# Designing a minibinder against CcmA

How does a small protein grip a surface that mixes oily side chains, polar groups and an exposed strand edge? It has to cover the nonpolar parts while replacing the hydrogen bonds that buried polar groups would otherwise make with water. That is the problem at this site on CcmA, the ATP-binding protein of a heme ABC exporter from Sphingomonas.

Target sequence: MLFSGVSFDLQSGDAAVVTGPNGVGKSSLIRIAASLLAPFEGSVTCDTAQALLTEASALDPDRTLIAALRFWAALDDKPVANTRIARALSALDLNALADIPVRLLSTGQRRRASIARVAASGAPVWLLDEPANGLDTVSIARLETLIAEHRATGGIALVATHLPLAIPHAQEIAL

Starting binder, 77 residues: MTEAEIRALVERAFPPGTVVEYIQFFEEDGVPYAFVIVTETLPDGGPRLLGKIVDVTDSDDPDNREEIVDRLRRLLQ

Co-folded model of the target and the binder:
Amino acid sequence: MLFSGVSFDLQSGDAAVVTGPNGVGKSSLIRIAASLLAPFEGSVTCDTAQALLTEASALDPDRTLIAALRFWAALDDKPVANTRIARALSALDLNALADIPVRLLSTGQRRRASIARVAASGAPVWLLDEPANGLDTVSIARLETLIAEHRATGGIALVATHLPLAIPHAQEIAL
Amino acid sequence: MTEAEIRALVERAFPPGTVVEYIQFFEEDGVPYAFVIVTETLPDGGPRLLGKIVDVTDSDDPDNREEIVDRLRRLLQ
């Protein structure tokens, strides 16, 4: 019965936060949703309407950061994608790292790079699994600002988190 | 029942213009579930994200297939 009755219906500007006892339930929901971008784990329609942040960066380690971001953005209109990439790099303080291969980024830099990929994706829906993990206080504030800006443009955010995040008026999904 | 057959049931549950983005099967305490995510573009152009976990026990039985469809349709209500 744990999953019976779980449902959500989010519209433009809405956010939902998945909460519950640590290590039980909420990770399962987000990990299930996470397979939307995982290669080939069942019946999957590749979906440009949403972007997923998990522990894995989903960035090619042999590409430079900017080339990896452009690869993901190539599924979208090129001129708008370049604007989103520039904005994401600036928002997450990554401009100096744009020409560095992803494999050479530190763990914290890769986490910020993963958030930049989601922010640059152009996806109206963001699925964020523990997005604050591995971030310092300044980077958490940058993440909160990115989520707020995404929602202000009509985007949707579904966030699984055990750490405090400022997500005003988010629907709470308690597991 | 196959994933393709359950996808067909899910797609039948939702009106045209609703995109079934993902279906994931999983089992919890011996109960088989499907996690279904769909998106819809509202008339004003805005996004809508709908998600539901449905029990797919005995989905080979035609009566249970109709119950699964009914449960999915309630998400729109």
């Amino acid at each position: 019965m744990l999953f019976s009755g779980v449902s959500f219906d989010l519209q433009s500007g809405d956010a939902a936060v998945v909460t519950g006892p640590n290590g039980v339930g909420k990770s399962s929901l987000i990990r299930i949703a996470a397979s939307l971008l995982a290669p080939f784990e069942g019946s999957v329609t590749c979906d440009t309407a949403q972007a997923l942040l998990t522990e894995a960066s989903a960035l090619d380690p042999d590409r430079t950061l900017i080339a990896a971001l452009r690869f993901w953005a190539a599924l979208d209109d090129k001129p708008v994608a370049n604007t989103r990439i520039a904005r994401a790099l600036s928002a997450l303080d990554l401009n100096a790292l744009a020409d560095i291969p992803v494999r050479l980024l530190s763990t914290g830099q890769r986490r910020r790079a993963s958030i930049a990929r989601v922010a640059a994706s152009g996806a109206p829906v963001w699925l964020l699994d523990e997005p604050a993990n591995g971030l310092d206080t300044v980077s958490i504030a940058r993440l909160e600002t990115l989520i707020a800006e995404h929602r202000a443009t009509g985007g949707i955010a579904l966030v699984a988190t055990h750490l405090p995040l400022a997500i005003p008026h988010a629907q709470e999904i308690a597991l | 029942m196959t994933e393709a057959e359950i996808r067909a049931l899910v797609e039948r549950a939702f009106p045209p213009g609703t995109v079934v983005e993902y279906i994931q099967f999983f089992e919890e305490d011996g109960v088989p579930y499907a996690f279904v995510i769909v998106t819809e573009t509202l008339p004003d152009g805005g996004p809508r994200l709908l998600g539901k976990i449905v029990d797919v026990t005995d989905s080979d039985d035609p009566d249970n297939r109709e119950e699964i469809v009914d449960r999915l349709r309630r998400l729109l209500q």

All structures and binding outcomes here are computed, and none is measured. Each step makes substitutions in the baseline, the best design so far. Target residues are marked as such, and all others belong to the binder.

## Step 1: F26L/I37N

Does F26L/I37N hurt or help binding?

Result: It hurts predicted binding, and the baseline stays.

Phe26, on strand 1, lies against target Phe3 and Ile32, while Ile37, on strand 2, meets target Ala33 and Leu36. The variant cannot be placed reliably. A smaller side chain and a polar amide probably cover this oily surface poorly, though their effects cannot be separated.

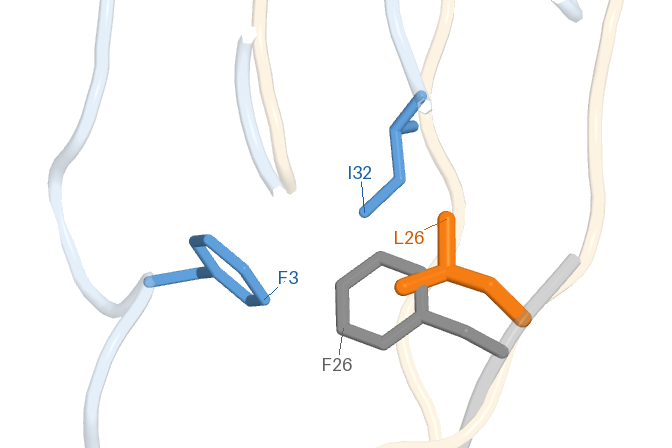
F26L beside target Phe3 and Ile32, with the old side chain gray, the new one orange and target residues blue. The close-ups each come from a single predicted structure, whose polar contacts are dashed; some don't hold up in repeat predictions, and the text doesn't count them.

## Step 2: I37L

Does I37L reduce binding?

Result: No, it increases predicted binding and enters the baseline.

Residue 37 trades target Ala33 and Leu36 for target Phe8, and Leu49 gains target Leu158. Moving the branch one carbon outward seems to fit the hydrophobic patch better.

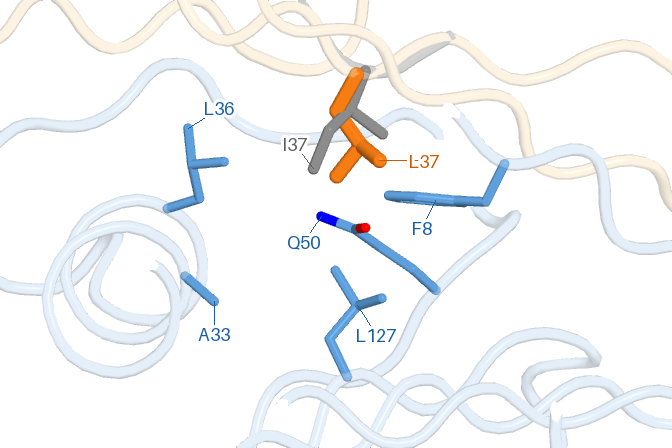
I37L among target Phe8, Ala33, Leu36 and Leu127.

## Step 3: Q24Y

How should Q24Y rank against the baseline?

Result: Level in predicted binding, so it is not kept.

Gln24, on strand 1, touches target Ile32, whereas tyrosine touches target Ser35. The ring apparently just exchanges one contact for another.

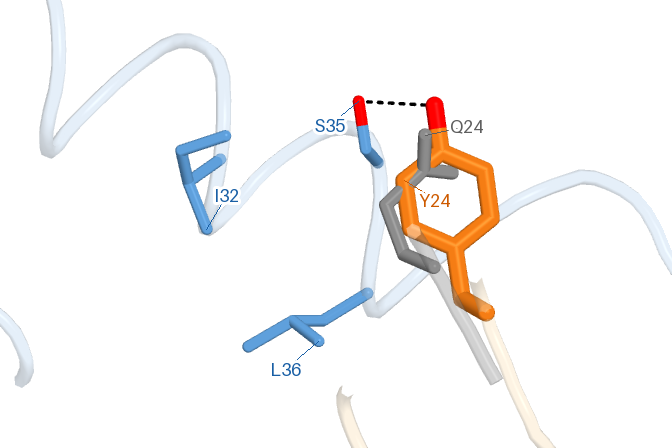
Q24Y near target Ile32, Ser35 and Leu36.

## Step 4: E28Q/L49V

Is E28Q/L49V beneficial, detrimental or neutral?

Result: Strongly detrimental in the prediction, and it is discarded.

Glu28, on strand 1, rests on target Phe3. Leu49, on strand 3, nestles among target Phe8, Leu10, Val125, Ile156 and Leu158, and pairs its backbone with target Leu10. No dependable complex emerges for the variant, perhaps because valine is too short for that pocket.

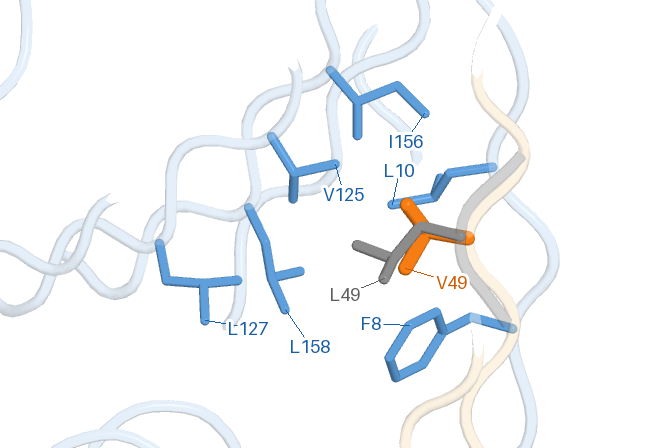
L49V among target Phe8, Leu10, Val125, Ile156 and Leu158.

## Step 5: L50F/L75V

If L50F/L75V is introduced, is binding predicted to drop?

Result: Yes, it is predicted to drop, and the baseline stands.

Residue 50, on strand 3, touches target Asp9 either way. On helix 2, Leu75 grazes target Ser7 and Phe8, and valine only the serine. Phe35 even gains target Ala33, so the contacts do not readily explain the loss.

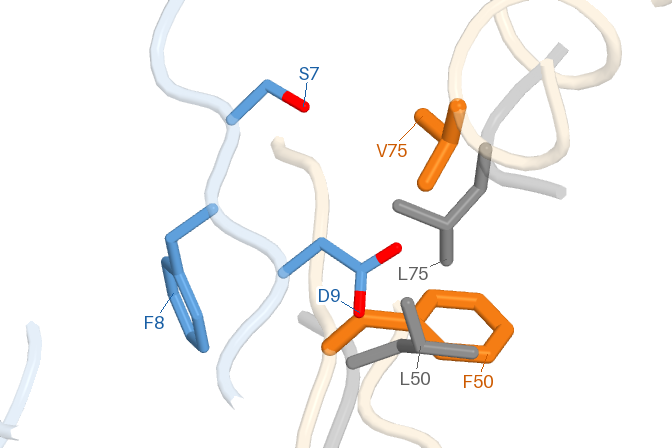
L50F/L75V near target Ser7, Phe8 and Asp9.

## Step 6: P47E/I53S

Would P47E/I53S bind better or worse than the baseline?

Result: Far worse, as computed, and neither substitution is kept.

On strand 3, Pro47 meets target Ser12, Pro124 and Ile156. Ile53 covers target Phe3 and Val6 and hydrogen-bonds to the latter's backbone. The variant's placement is uncertain, but a charge and a small hydroxyl plausibly undo the nonpolar packing at both ends of this stretch.

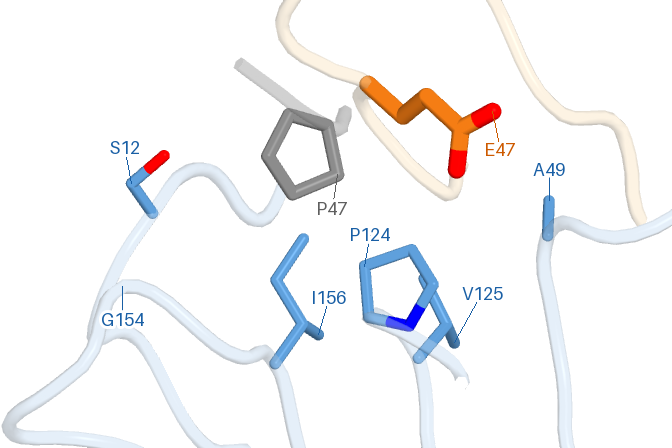
P47E laid onto the earlier design's pose, near target Ser12, Pro124 and Ile156.

## Step 7: Y22F/F26L/R48Y

Does Y22F/F26L/R48Y help or hurt?

Result: It hurts predicted binding greatly and is dropped.

Tyr22, on strand 1, touches target Leu36, and Arg48, on strand 3, forms a salt bridge with target Asp9. The variant has no trustworthy pose. Losing that charge or the Phe26 ring could be responsible, but no substitution is isolated.

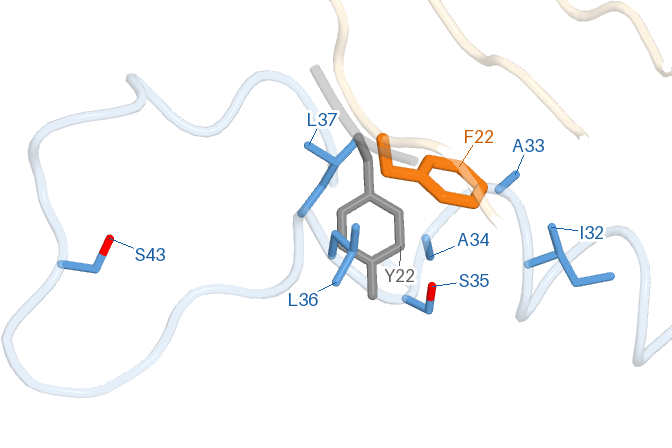
Y22F near target Ala33, Ser35 and Leu36.

## Step 8: I23V/F26Y/L49V

Does I23V/F26Y/L49V reduce binding?

Result: Yes, predicted binding falls sharply, and the baseline stays.

Ile23, on strand 1, has no lasting target contact, whereas Phe26 and Leu49 both meet hydrophobic groups. L49V again appears in a variant without a reliable pose, which casts suspicion on it, although the new hydroxyl at 26 may also cost something.

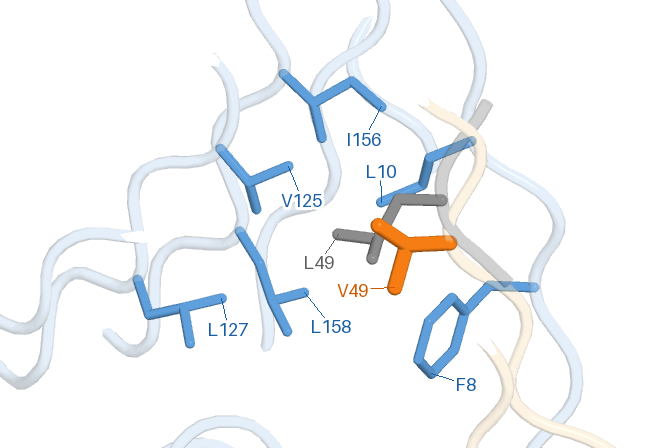
L49V facing target Phe8, Leu10, Val125 and Ile156.

## Step 9: L42F/L75I

Where should L42F/L75I rank against the baseline?

Result: Far below it in predicted binding, so it is set aside.

Leu42, on strand 2, leans on target Gln11, and Leu75 only brushes the target. These modest contacts do not explain why the variant finds no convincing placement.

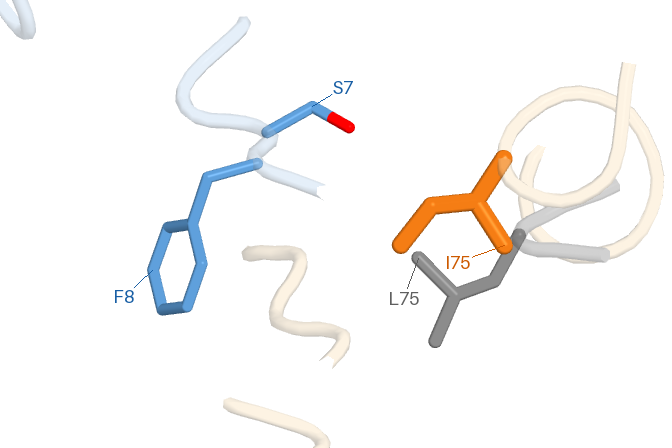
L75I near target Ser7 and Phe8.

## Step 10: E21L/Y22L

Which label fits E21L/Y22L: beneficial, detrimental or neutral?

Result: Beneficial, as modelled, and both substitutions carry forward.

On strand 1, Glu21 sits close to target Asp47, a like charge, while Leu21 rests against target Gln50. Leu22 keeps target Leu36 and adds target Ala33, although Lys52 loses target Ser7. Less repulsion and better nonpolar packing may both contribute.

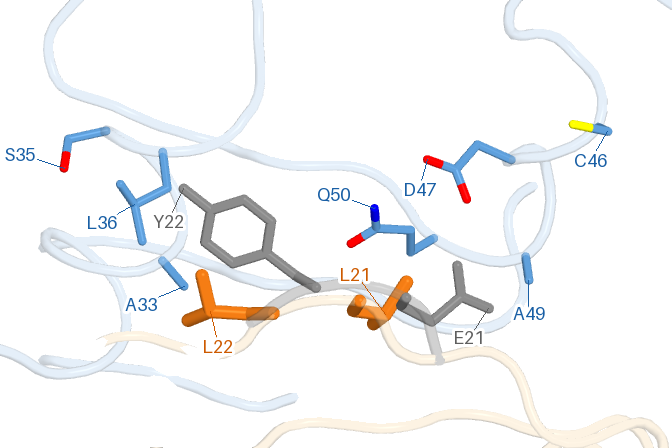
E21L/Y22L near target Ala33, Leu36, Asp47 and Gln50.

## Step 11: E28Q/L42A

With E28Q/L42A in place, is binding predicted to drop?

Result: No, it is predicted to stay level, and the baseline is unchanged.

Gln28 keeps target Phe3 and adds target Leu2 and Lys26, while residues 42 and 48 both lose target Gln11. Gains and losses may cancel. This tolerance of E28Q points further toward L49V as the trouble in step 4.

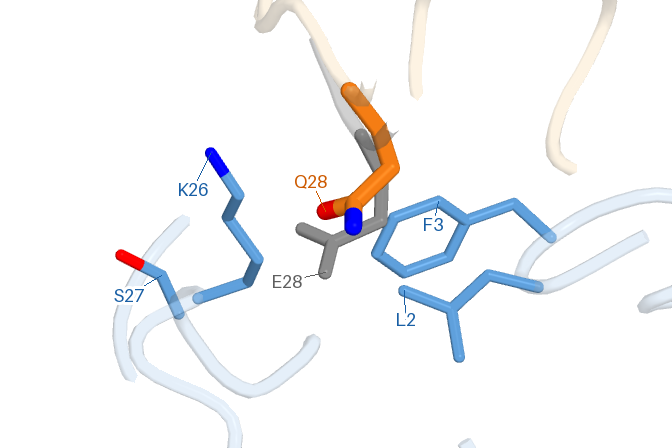
E28Q beside target Leu2, Phe3 and Lys26.

## Step 12: L21N/F35Y/L50F

Would L21N/F35Y/L50F bind better or worse than the baseline?

Result: Much worse in the prediction, and it is discarded.

Phe35, on strand 2, lies against target Phe8 and Leu29. Tyr35 leaves that phenylalanine and hydrogen-bonds to the backbone of target Val6. Asn21 makes only glancing contacts, and residue 50 still meets target Asp9. The binder shifts: despite some new contacts, Leu22 and Gln24 lose target Leu36, and Leu49 loses its packing against target Leu10. Accommodating the new polar groups may force that move.

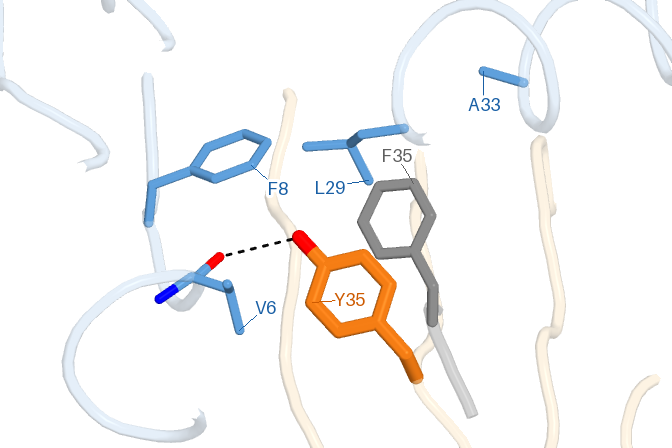
F35Y among target Val6, Phe8, Leu29 and Ala33.

## Step 13: E40I/R71E

Does E40I/R71E hurt or help binding?

Result: It helps predicted binding and becomes the baseline.

Neither position 40, on strand 2, nor 71, on helix 2, steadily touches the target before or after, so contacts offer no explanation. Isoleucine's preference for strands might support the fold.

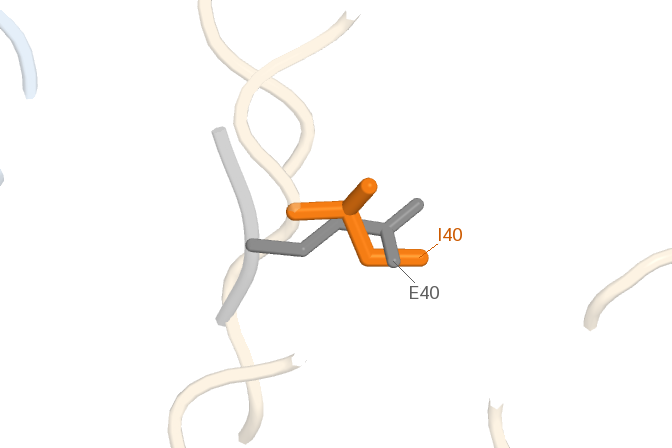
E40I, with no target residue close enough to draw.

## Step 14: I6L/I23A/L42Q

Does I6L/I23A/L42Q reduce binding?

Result: No, computed binding improves, and all three are kept.

Leu42 has no stable contact in this baseline, whereas Gln42 hydrogen-bonds to target Gln11. Positions 6, on helix 1, and 23 remain off the interface. Pairing two amides is a plausible gain, but it is not tested alone.

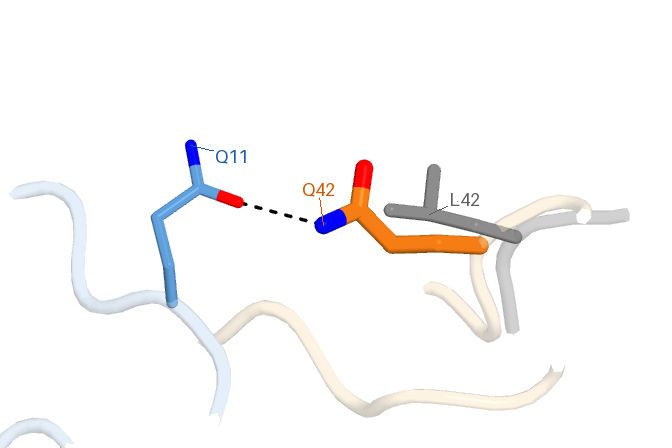
L42Q beside target Gln11.

## Step 15: F35K

How should F35K rank against the baseline?

Result: Below it in predicted binding, so Phe35 stays.

Lysine touches target Ile32 but gives up the ring's contacts with target Phe8 and Leu29. As with tyrosine, a polar tip seems ill suited to this oily spot.

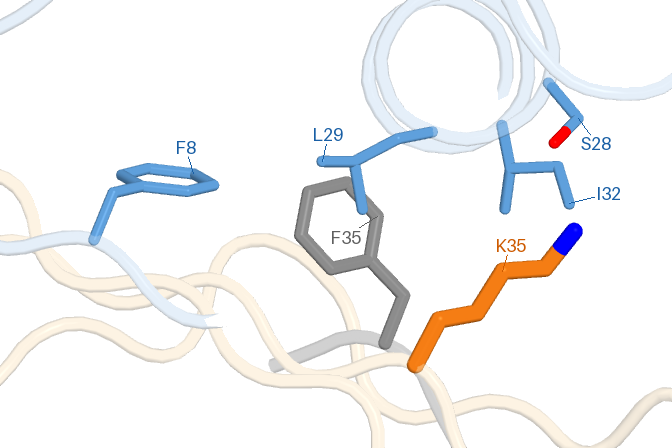
F35K among target Phe8, Leu29 and Ile32.

## Step 16: R48K/K52H

Is R48K/K52H beneficial, detrimental or neutral?

Result: Detrimental, as computed, and it is not adopted.

Lys48 preserves the salt bridge to target Asp9. Residue 52, on strand 3, moves from target Ser7 to target Gly5 and hydrogen-bonds to the backbone of target Val6. Gly51 and Ile53 also gain hydrogen bonds, but Leu21 loses target Gln50 and Leu49 loses target Phe8. The lost packing may outweigh the added bonds.

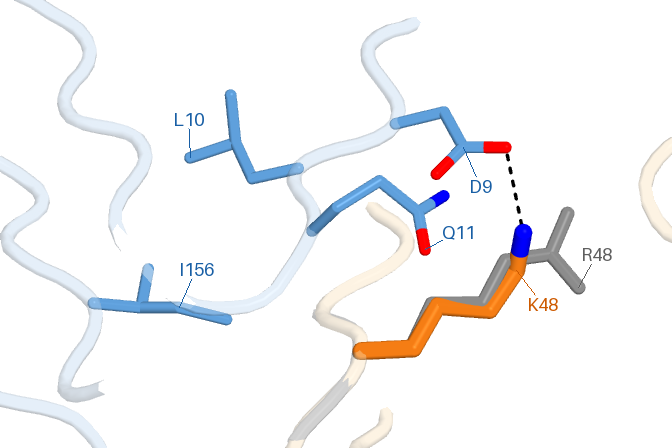
R48K near target Asp9 and Gln11.

## Step 17: A23L

If A23L is introduced, is binding predicted to drop?

Result: No, it is predicted to hold level, and Ala23 remains.

Neither side chain holds a target contact. Lys52 gains a hydrogen bond to the backbone of target Ser4, without evident benefit.

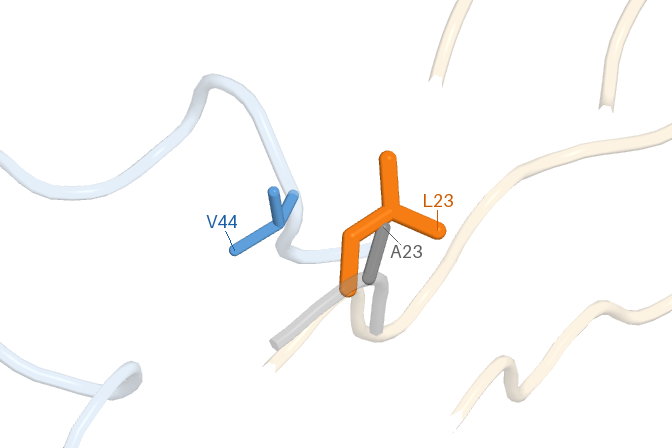
A23L with target Val44.

## What does this target want from a binder?

The best design comes from step 14. It carries I6L/E21L/Y22L/I23A/I37L/E40I/L42Q/R71E and is predicted to bind far better than the start, with a confidently modelled interface.

Final sequence: MTEAELRALVERAFPPGTVVLLAQFFEEDGVPYAFVLVTITQPDGGPRLLGKIVDVTDSDDPDNREEIVDELRRLLQ

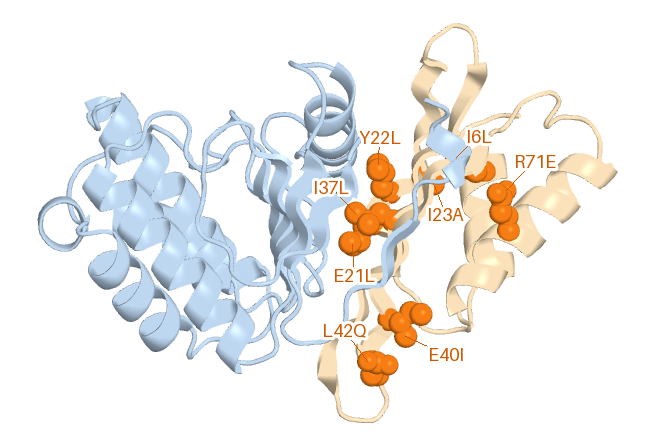
The final complex, with the target pale blue, the binder pale orange and side chains that differ from the start as orange spheres.

The predictions favor a strand whose backbone at Pro47, Leu49, Gly51 and Ile53 pairs with target Ser12, Leu10, Phe8 and Val6, respectively. Nonpolar side chains do most of the packing: leucine in the pocket at 49, phenylalanine at 26 and 35, leucine at 21, 22 and 37, proline at 47 and isoleucine at 53. Polar groups have matching partners, Arg48 with target Asp9 and Gln42 with target Gln11.

The predictions disfavor a polar or charged tip at 35. On the weaker evidence of combined substitutions, they also argue against shortening Leu49, altering Phe26 or Arg48, placing polar residues at 37, 47 or 53, and using phenylalanine at 50 or a β-branched residue at 75. Extra hydrogen bonds do not appear to repay lost hydrophobic packing.